# A minibinder for PTS sugar transporter subunit IIA

The target was PTS sugar transporter subunit IIA from a Burkholderiaceae bacterium.

Target sequence: MDQSLLGKQDVLLDLDCQDRQGMFEAVGRYCQEQRGIAADTVVKSLAARETLGSTGLGQGVAVPHARVSGLTEPVTLFVRPKTPIAFGAPDGNPVQSFFFLLAPLDANERHLQILADVAEQLSGSQFRTQLGVSTSKEEICHLFPTRGAGAGAGVRA

Starting binder: MKKLREKLSEEERRELEKEDREAFERAIKALIIFGDSENPEYARRIVQKLYKRFEKRFKEVLQ

Backbone model:
């Protein structure tokens, strides 16, 4: 079973966007193209979540996330814009490294655990530095935690 | 290349620890907001586990 949170297609480097709205629109278009979810629904859900409190962690990283109508499985993305953008982070710094989590409306403890694992990694300065200088999609995929493998036997379908 | 952090001054190391504490506390807030929309008990359980991992590193700021 796929143990990685990110495949290469889930890493968007050098995204040409100028602000938060443009970032969310680009993510929405990506989700529509790759996962069939209406881009506007993604954008509205992300924006609504930000009004509850910034998802910026400081020092150039953020974990934007939302529950999105129409999803049956979570969507995880890493995004790095060409230049850091103003994202309302509490330390006032612009953000360059974004880990997006889009979850089904009935998100459960597994989805919360994904956010927890990623946000914990992003709270470490060494990880933030490694992430900020990486230029390889494959390297970035390997930096993030993996979900437990279905090491199992018998998981079919 | 990978060793630049080993040359940090004591002051630089303290600054990085402060940044990590702040990022960790913000991560906790984000988890609580995300979890409260469905099941606050799951969020609380996960937060408790995270604090255990960082217990040695932030005795002074955990709230």
């Amino acid at each position: 079973m796929d143990q990685s949170l990110l495949g290469k297609q889930d890493v968007l480097l050098d995204l040409d966007c100028q602000d938060r709205q443009g970032m969310f629109e680009a993510v929405g278009r990506y989700c529509q193209e790759q996962r069939g979810i209406a881009a506007d629904t993604v954008v509205k859900s992300l924006a609504a979540r930000e009004t509850l409190g910034s998802t910026g962690l400081g020092q150039g990283v953020a974990v934007p996330h939302a529950r999105v109508s129409g999803l049956t499985e979570p969507v995880t993305l890493f995004v790095r814009p060409k230049t850091p953008i103003a994202f309302g982070a509490p330390d006032g710094n612009p953000v360059q490294s974004f880990f997006f989590l889009l979850a089904p409306l009935d998100a459960n403890e597994r989805h919360l655990q994904i956010l927890a694992d990623v946000a914990e990694q992003l709270s470490g300065s060494q990880f933030r530095t490694q992430l900020g200088v990486s230029t390889s999609k494959e390297e970035i995929c390997h930096l993030f935690p993996t979900r437990g493998a279905g090491a199992g036997a018998g998981v079919r379908a | 290349m990978k060793k630049l952090r080993e040359k940090l001054s004591e002051e630089e190391r303290r600054e990085l620890e402060k940044e990590d504490r702040e990022a960790f506390e913000r991560a906790i807030k984000a988890l609580i907001i995300f979890g409260d929309s469905e099941n606050p008990e799951y969020a609380r359980r996960i937060v408790q586990k995270l604090y255990k991992r960082f217990e040695k590193r932030f005795k002074e700021v955990l709230q």

All structures and outcomes here were predicted rather than measured, and real binding may differ.

## Helix 2, the loop and helix 3

Candidate 1 made the changes Phe24→Ile, Ile33→Val, Glu38→Gln and Ile46→Val in the starting binder, the initial template. The calculation strongly disfavored it. Binder Ile33 had rested against target Arg49 and Leu52, and binder Ile46 against target Leu112 and Gln113. Shorter valines may have loosened this packing, but without a reliable pose the cause remained uncertain.

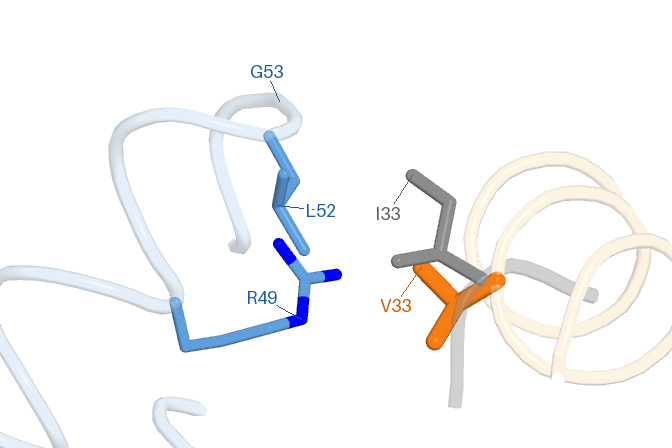
Ile33→Val overlaid on the template's pose, with the old side chain gray, the new one orange, and target Arg49, Leu52 and Gly53 blue. In every panel, a dashed line is a polar contact in that particular model; the text follows the consensus of the predictions, so the two can differ.

Candidate 2, Leu31→Met with Gly35→Asp, was predicted to be harmless but no improvement, and was not kept. The methionine retained leucine's contacts with target Leu112 and Ala116 but not Leu115, while the aspartate leaned on target Leu112. Binder Asp20 gained a hydrogen bond to target Ser125 and binder Ser37 lost one to target Arg67, so gains and losses may have canceled.

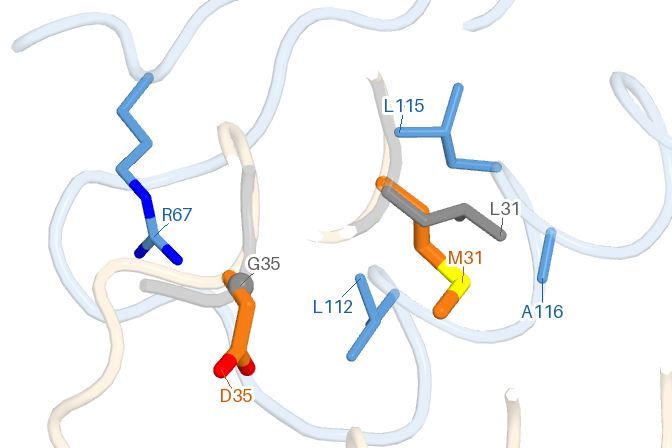
Leu31→Met and Gly35→Asp with target Arg67, Leu112, Leu115 and Ala116.

Candidate 3 combined Lys29→Arg and Tyr42→Pro. It was predicted to stabilize the complex greatly and became the template. The contacts did not explain why: binder position 29 had no lasting partner, proline met target Glu109 as tyrosine had, and binder Ser37 lost its hydrogen bond. Proline often suits a helix's first turn and might have steadied helix 3, though neither change was tested alone.

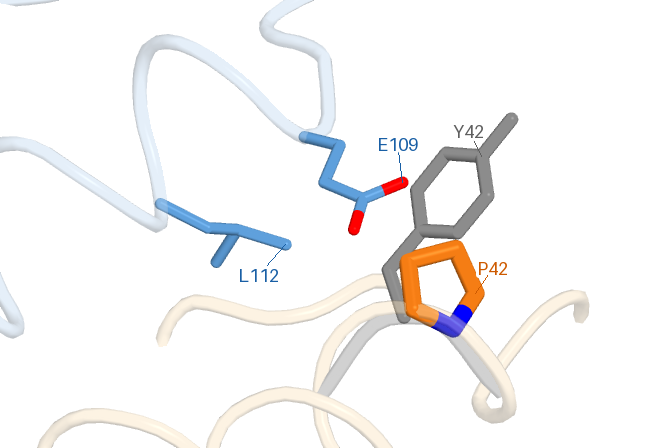
Tyr42→Pro beside target Glu109 and Leu112.

Candidate 4, Arg26→Asn with Asn39→Leu, was expected to reduce affinity sharply. Binder Arg26 had touched target Leu57 and Pro90 and hydrogen-bonded to that leucine's backbone, whereas binder Asn39 had no steady partner. Asparagine can adopt turn conformations that leucine finds difficult, so the loop may have suffered, but the binder could not be placed reliably enough to tell.

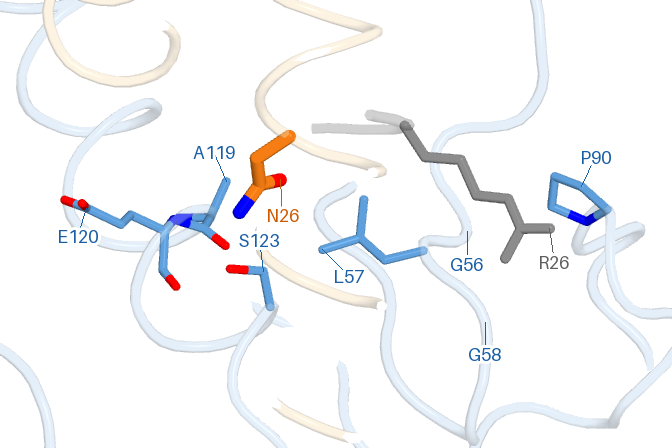
Arg26→Asn overlaid on the template's pose, with target Gly56, Leu57, Gly58 and Pro90.

## Around target Arg49, His65 and Leu112

Candidate 5 introduced Leu31→Val, Ile33→Glu, Asp36→Gly and Leu50→Met. The calculation favored it, and all four changes entered the template. Glutamate replaced isoleucine's nonpolar packing with a salt bridge to target Arg49, plausibly a better match for that positive charge. Valine kept target Ala116 but released Leu115, methionine reached target Ala116 as well as Glu120, and glycine made no lasting contact. Binder Phe34 also gained packing against target Arg67. No single change could claim the credit.

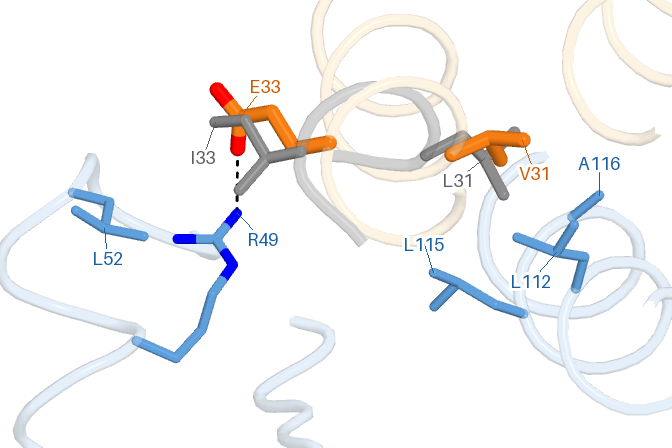
Leu31→Val and Ile33→Glu with target Arg49, Leu52, Leu112, Leu115 and Ala116.

Candidate 6 carried Asp20→Glu, Phe24→Arg, Ala30→Glu and Phe34→Asp. It was predicted to be very harmful and yielded no trustworthy pose. The ring of binder Phe34 had nestled among target His65, Arg67, Leu101, His111, Leu112 and Leu115. Burying a charge in that largely nonpolar pocket would probably be costly. Lengthening binder Asp20 may also have upset its hydrogen bonds to target Ser125 and salt bridge with target Arg128.

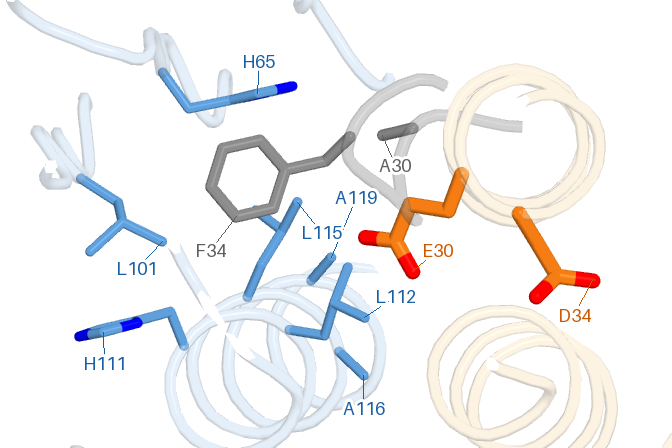
Phe34→Asp and Ala30→Glu overlaid on the template's pose, with target His65, Leu101, His111, Leu112 and Leu115.

Candidate 7 brought together Phe24→Met, Ala27→Ser, Phe34→Leu and Met50→Glu. A large destabilization was predicted, again without a dependable pose. Leucine may have underfilled the ring's pocket, serine put a hydroxyl where alanine had met target Ala119, and glutamate risked repulsion from target Glu120, which the replaced methionine had touched. Any of these could have contributed.

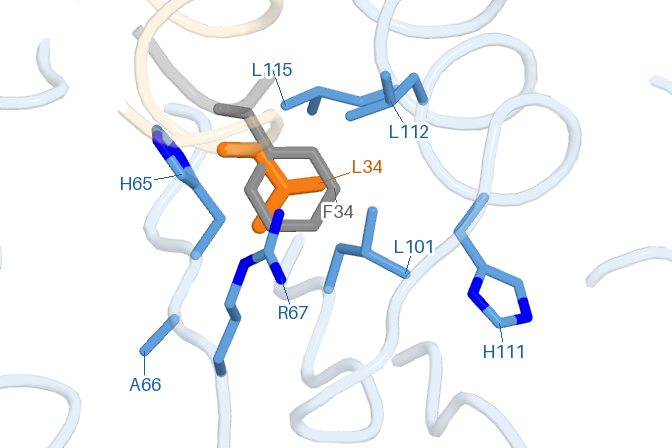
Phe34→Leu among target His65, Arg67, Leu101, His111, Leu112 and Leu115.

## Around target Leu57 and Ser125

Candidate 8 made the changes Met1→Ser, Leu16→Ile, Arg26→Asn and Ala30→Leu. It was expected to enhance affinity and became the template. Binder Ala30 had only grazed the target, but leucine reached target Thr55, Leu57, Val63 and His65. Burying that surface was the likeliest benefit, although it was not isolated. Binder Ser1 gave up a contact with target Thr129, and binder Ile16 merely brushed target Ser125.

Binder Asn26 preserved arginine's contacts, including the hydrogen bond to the backbone of target Leu57. Its acceptance here cast suspicion on Asn39→Leu in candidate 4, though the templates differed.

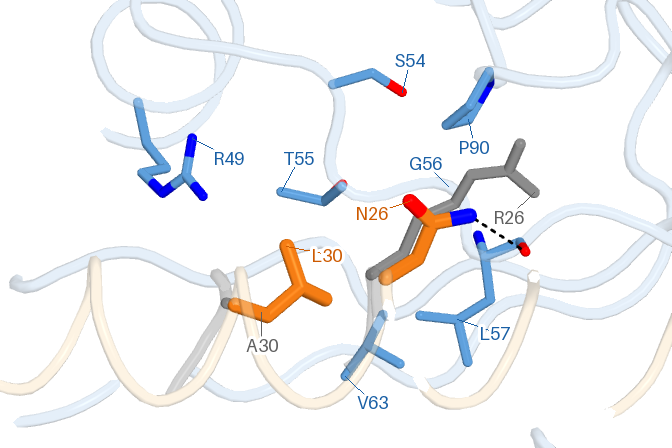
Arg26→Asn and Ala30→Leu with target Thr55, Leu57, Val63 and Pro90.

Candidate 9 combined Glu19→Arg, Asp20→Ser, Phe34→Tyr and Arg57→Phe. It was disfavored by the calculation. Binder Arg19 still met target Gln59, tyrosine kept most of the ring's contacts, and binder position 57 lost only glancing ones. Serine, however, gave up aspartate's hydrogen bonds to target Ser125 and salt bridge with target Arg128. Losing that charged anchor was the most plausible cost.

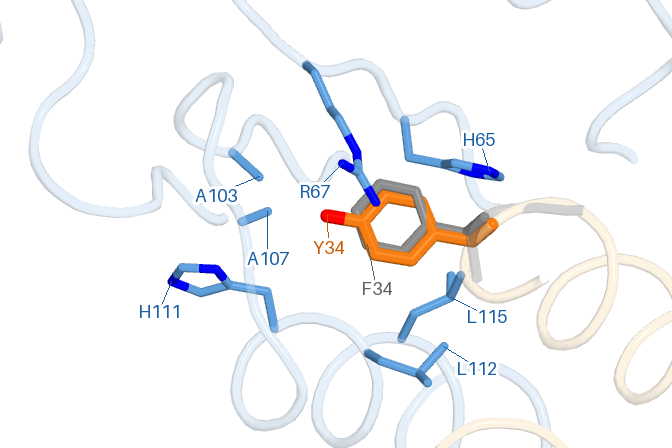
Phe34→Tyr among target His65, Arg67, Ala107, His111, Leu112 and Leu115.

Candidate 10, with Arg5→Lys, Asn26→Ser, Leu30→Asn and Lys49→Ala, was predicted to destabilize the complex severely. Serine lost the hold on target Leu57 and Pro90, and the new asparagine traded leucine's packing for a faint touch on target Arg49. Binder Phe34 also lost contact with target Ala107. The polar replacements seemed to have released the target's Leu57 loop.

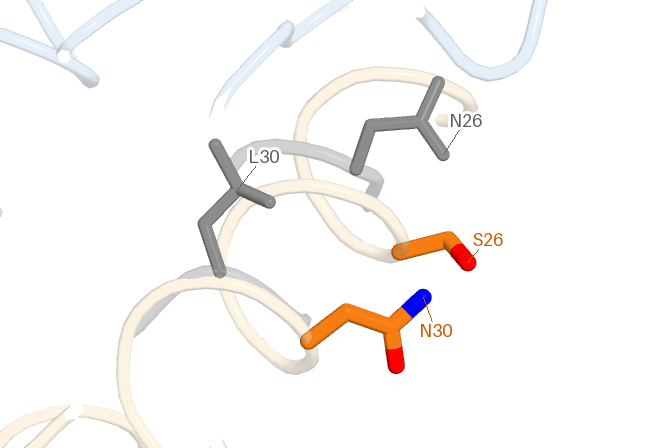
Leu30→Asn and Asn26→Ser, with the old binder overlaid on the new pose and no target residue near enough to draw.

## The edges of the interface and beyond

Candidate 11 paired Leu4→Phe with Lys59→Arg. Affinity was expected to stay about the same, and the template was retained. Neither position engaged the target steadily before or after, which probably explained the indifference.

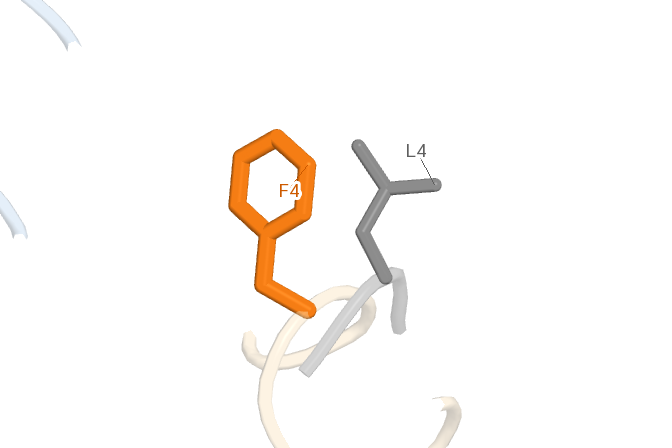
Leu4→Phe, with no target residue near enough to draw.

Candidate 12, Arg13→Lys with Arg57→His, was neither favored nor disfavored by the calculation and was set aside. Binder position 13 remained without a partner, and histidine lost only arginine's light touch on target Glu120 and Gly124, which apparently mattered little.

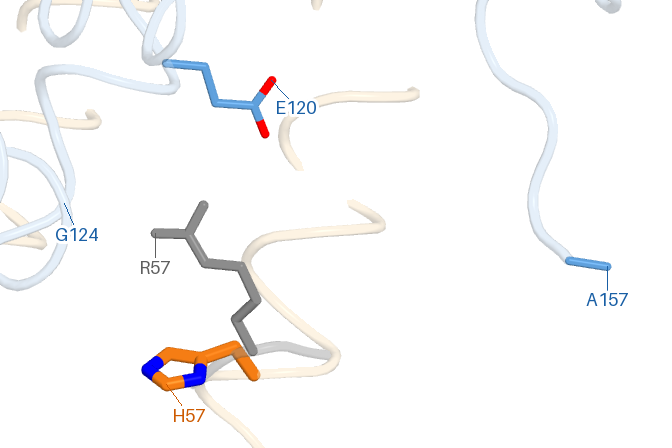
Arg57→His with target Glu120, Gly124 and Ala157.

## The central face, from target Leu57 to Ser123

Candidate 13 introduced Ala23→Phe, Phe24→Leu, Val31→Tyr and Ala43→Phe. A steep fall in affinity was expected. Binder Phe23 added target Val61 and Leu122 to alanine's contacts, and binder Arg53 gained hydrogen bonds. But the binder shifted, and its Asp20 lost the hydrogen bonds to target Ser125 and the packing against target Gly124. The added rings may have wedged it out of position.

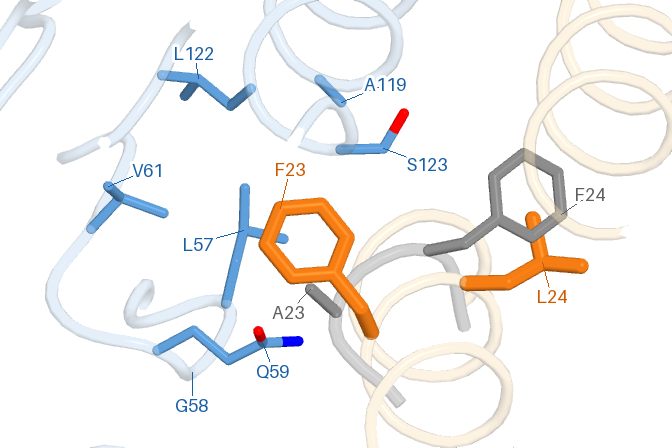
Ala23→Phe and Phe24→Leu with target Leu57, Val61, Leu122 and Ser123.

Candidate 14 carried Phe24→Met, Leu30→Asn, Ile46→Leu and Met50→Tyr. The calculation disfavored it heavily. New hydrogen bonds joined the asparagine to target Arg49 and the backbone of target Ser54, and the tyrosine to target Asp117. Yet binder position 30 let go of target Thr55 and Leu57, binder Ala23 also left target Leu57, and binder Glu33 lost its salt bridge. Polar groups must shed water to pair up, so the new bonds probably could not repay these losses.

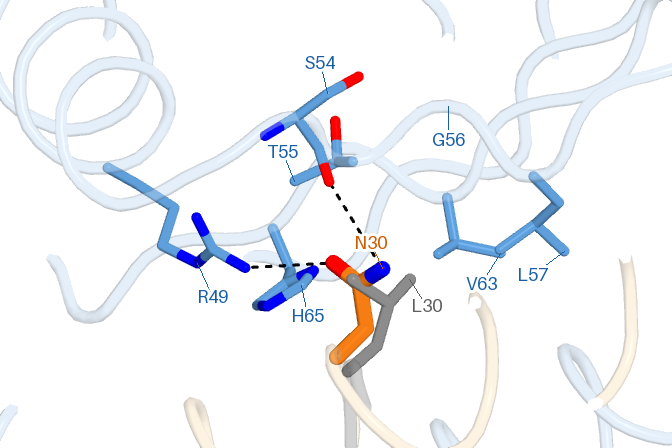
Leu30→Asn with target Arg49, Ser54, Thr55, Leu57, Val63 and His65.

Candidate 15 combined Asp20→Thr, Ala27→Thr, Phe34→Val and Ile46→Phe. It was predicted to be highly harmful, and no credible pose emerged. The changes removed both the charge facing target Arg128 and the ring beside target His65, while adding bulk against target Ala119 and Leu112. Their separate effects could not be untangled.

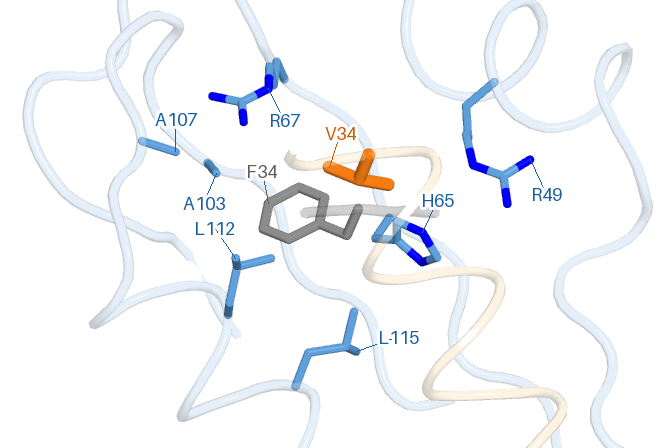
Phe34→Val with target His65, Arg67, Ala107, Leu112 and Leu115.

Candidate 16, Ala27→Tyr with Pro42→Phe, was predicted to destabilize the complex greatly and could not be positioned with confidence. Binder Ala27 had sat against target Ala119, where a tyrosine probably had no room. Replacing the proline beside target Glu109 may also have undone the gain of candidate 3.

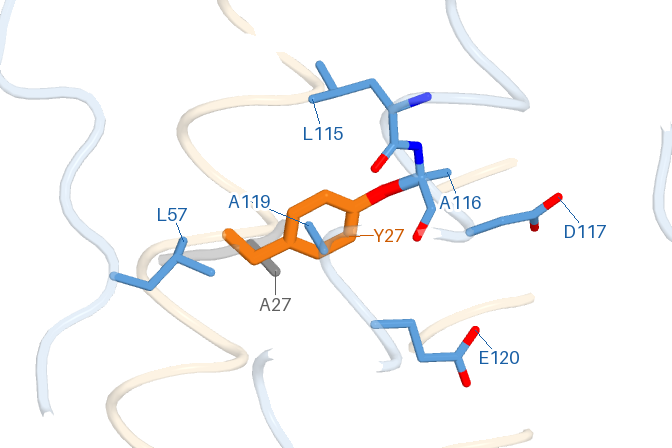
Ala27→Tyr with target Leu57, Leu115, Ala116, Ala119 and Glu120.

## The whole interface

Candidate 8 was the best design, strongly favored over the start and with a confidently predicted interface. It accumulated the changes of candidates 3, 5 and 8.

Final binder: SKKLREKLSEEERREIEKEDREAFENAIRLVIEFGGSENPEPARRIVQKMYKRFEKRFKEVLQ

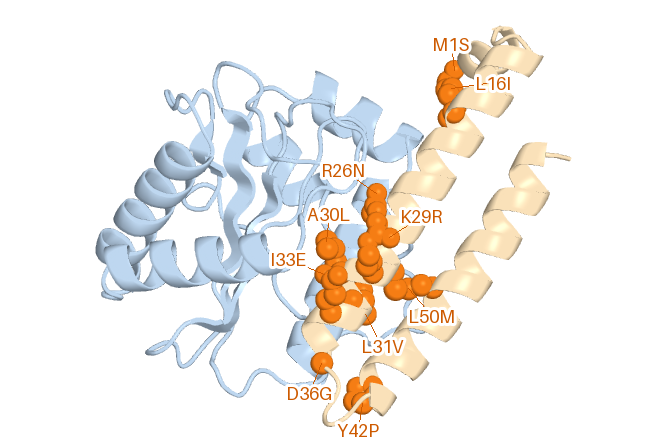
The final complex, with the target pale blue, the binder pale orange and side chains that differ from the start as orange spheres.

The predictions favored a helix 2 with a nonpolar center between acidic anchors: binder Asp20 facing target Ser125 and Arg128, and binder Glu33 facing target Arg49. They preferred an aromatic ring at binder position 34 for the pocket around target His65 and Leu112, and leucine at binder position 30 against target Leu57 and Val63. Compact binder residues Ala23, Ala27 and Val31 completed the face, while arginine or asparagine at binder position 26 could hydrogen-bond to the backbone of target Leu57.

On helix 3, the favored binder had Pro42 near the start, nonpolar Ile46 and Met50 for packing, and Arg45 and Arg53 for salt bridges with target Glu109 and Glu120, respectively.

Because changes came in groups, these preferences remained inferences. The predictions argued against enlarging binder Ala27, crowding the central face with rings, making binder Leu30 polar, removing the ring of binder Phe34 or replacing binder Asp20. Extra contacts were not favored when they came at the expense of the anchors and the nonpolar center.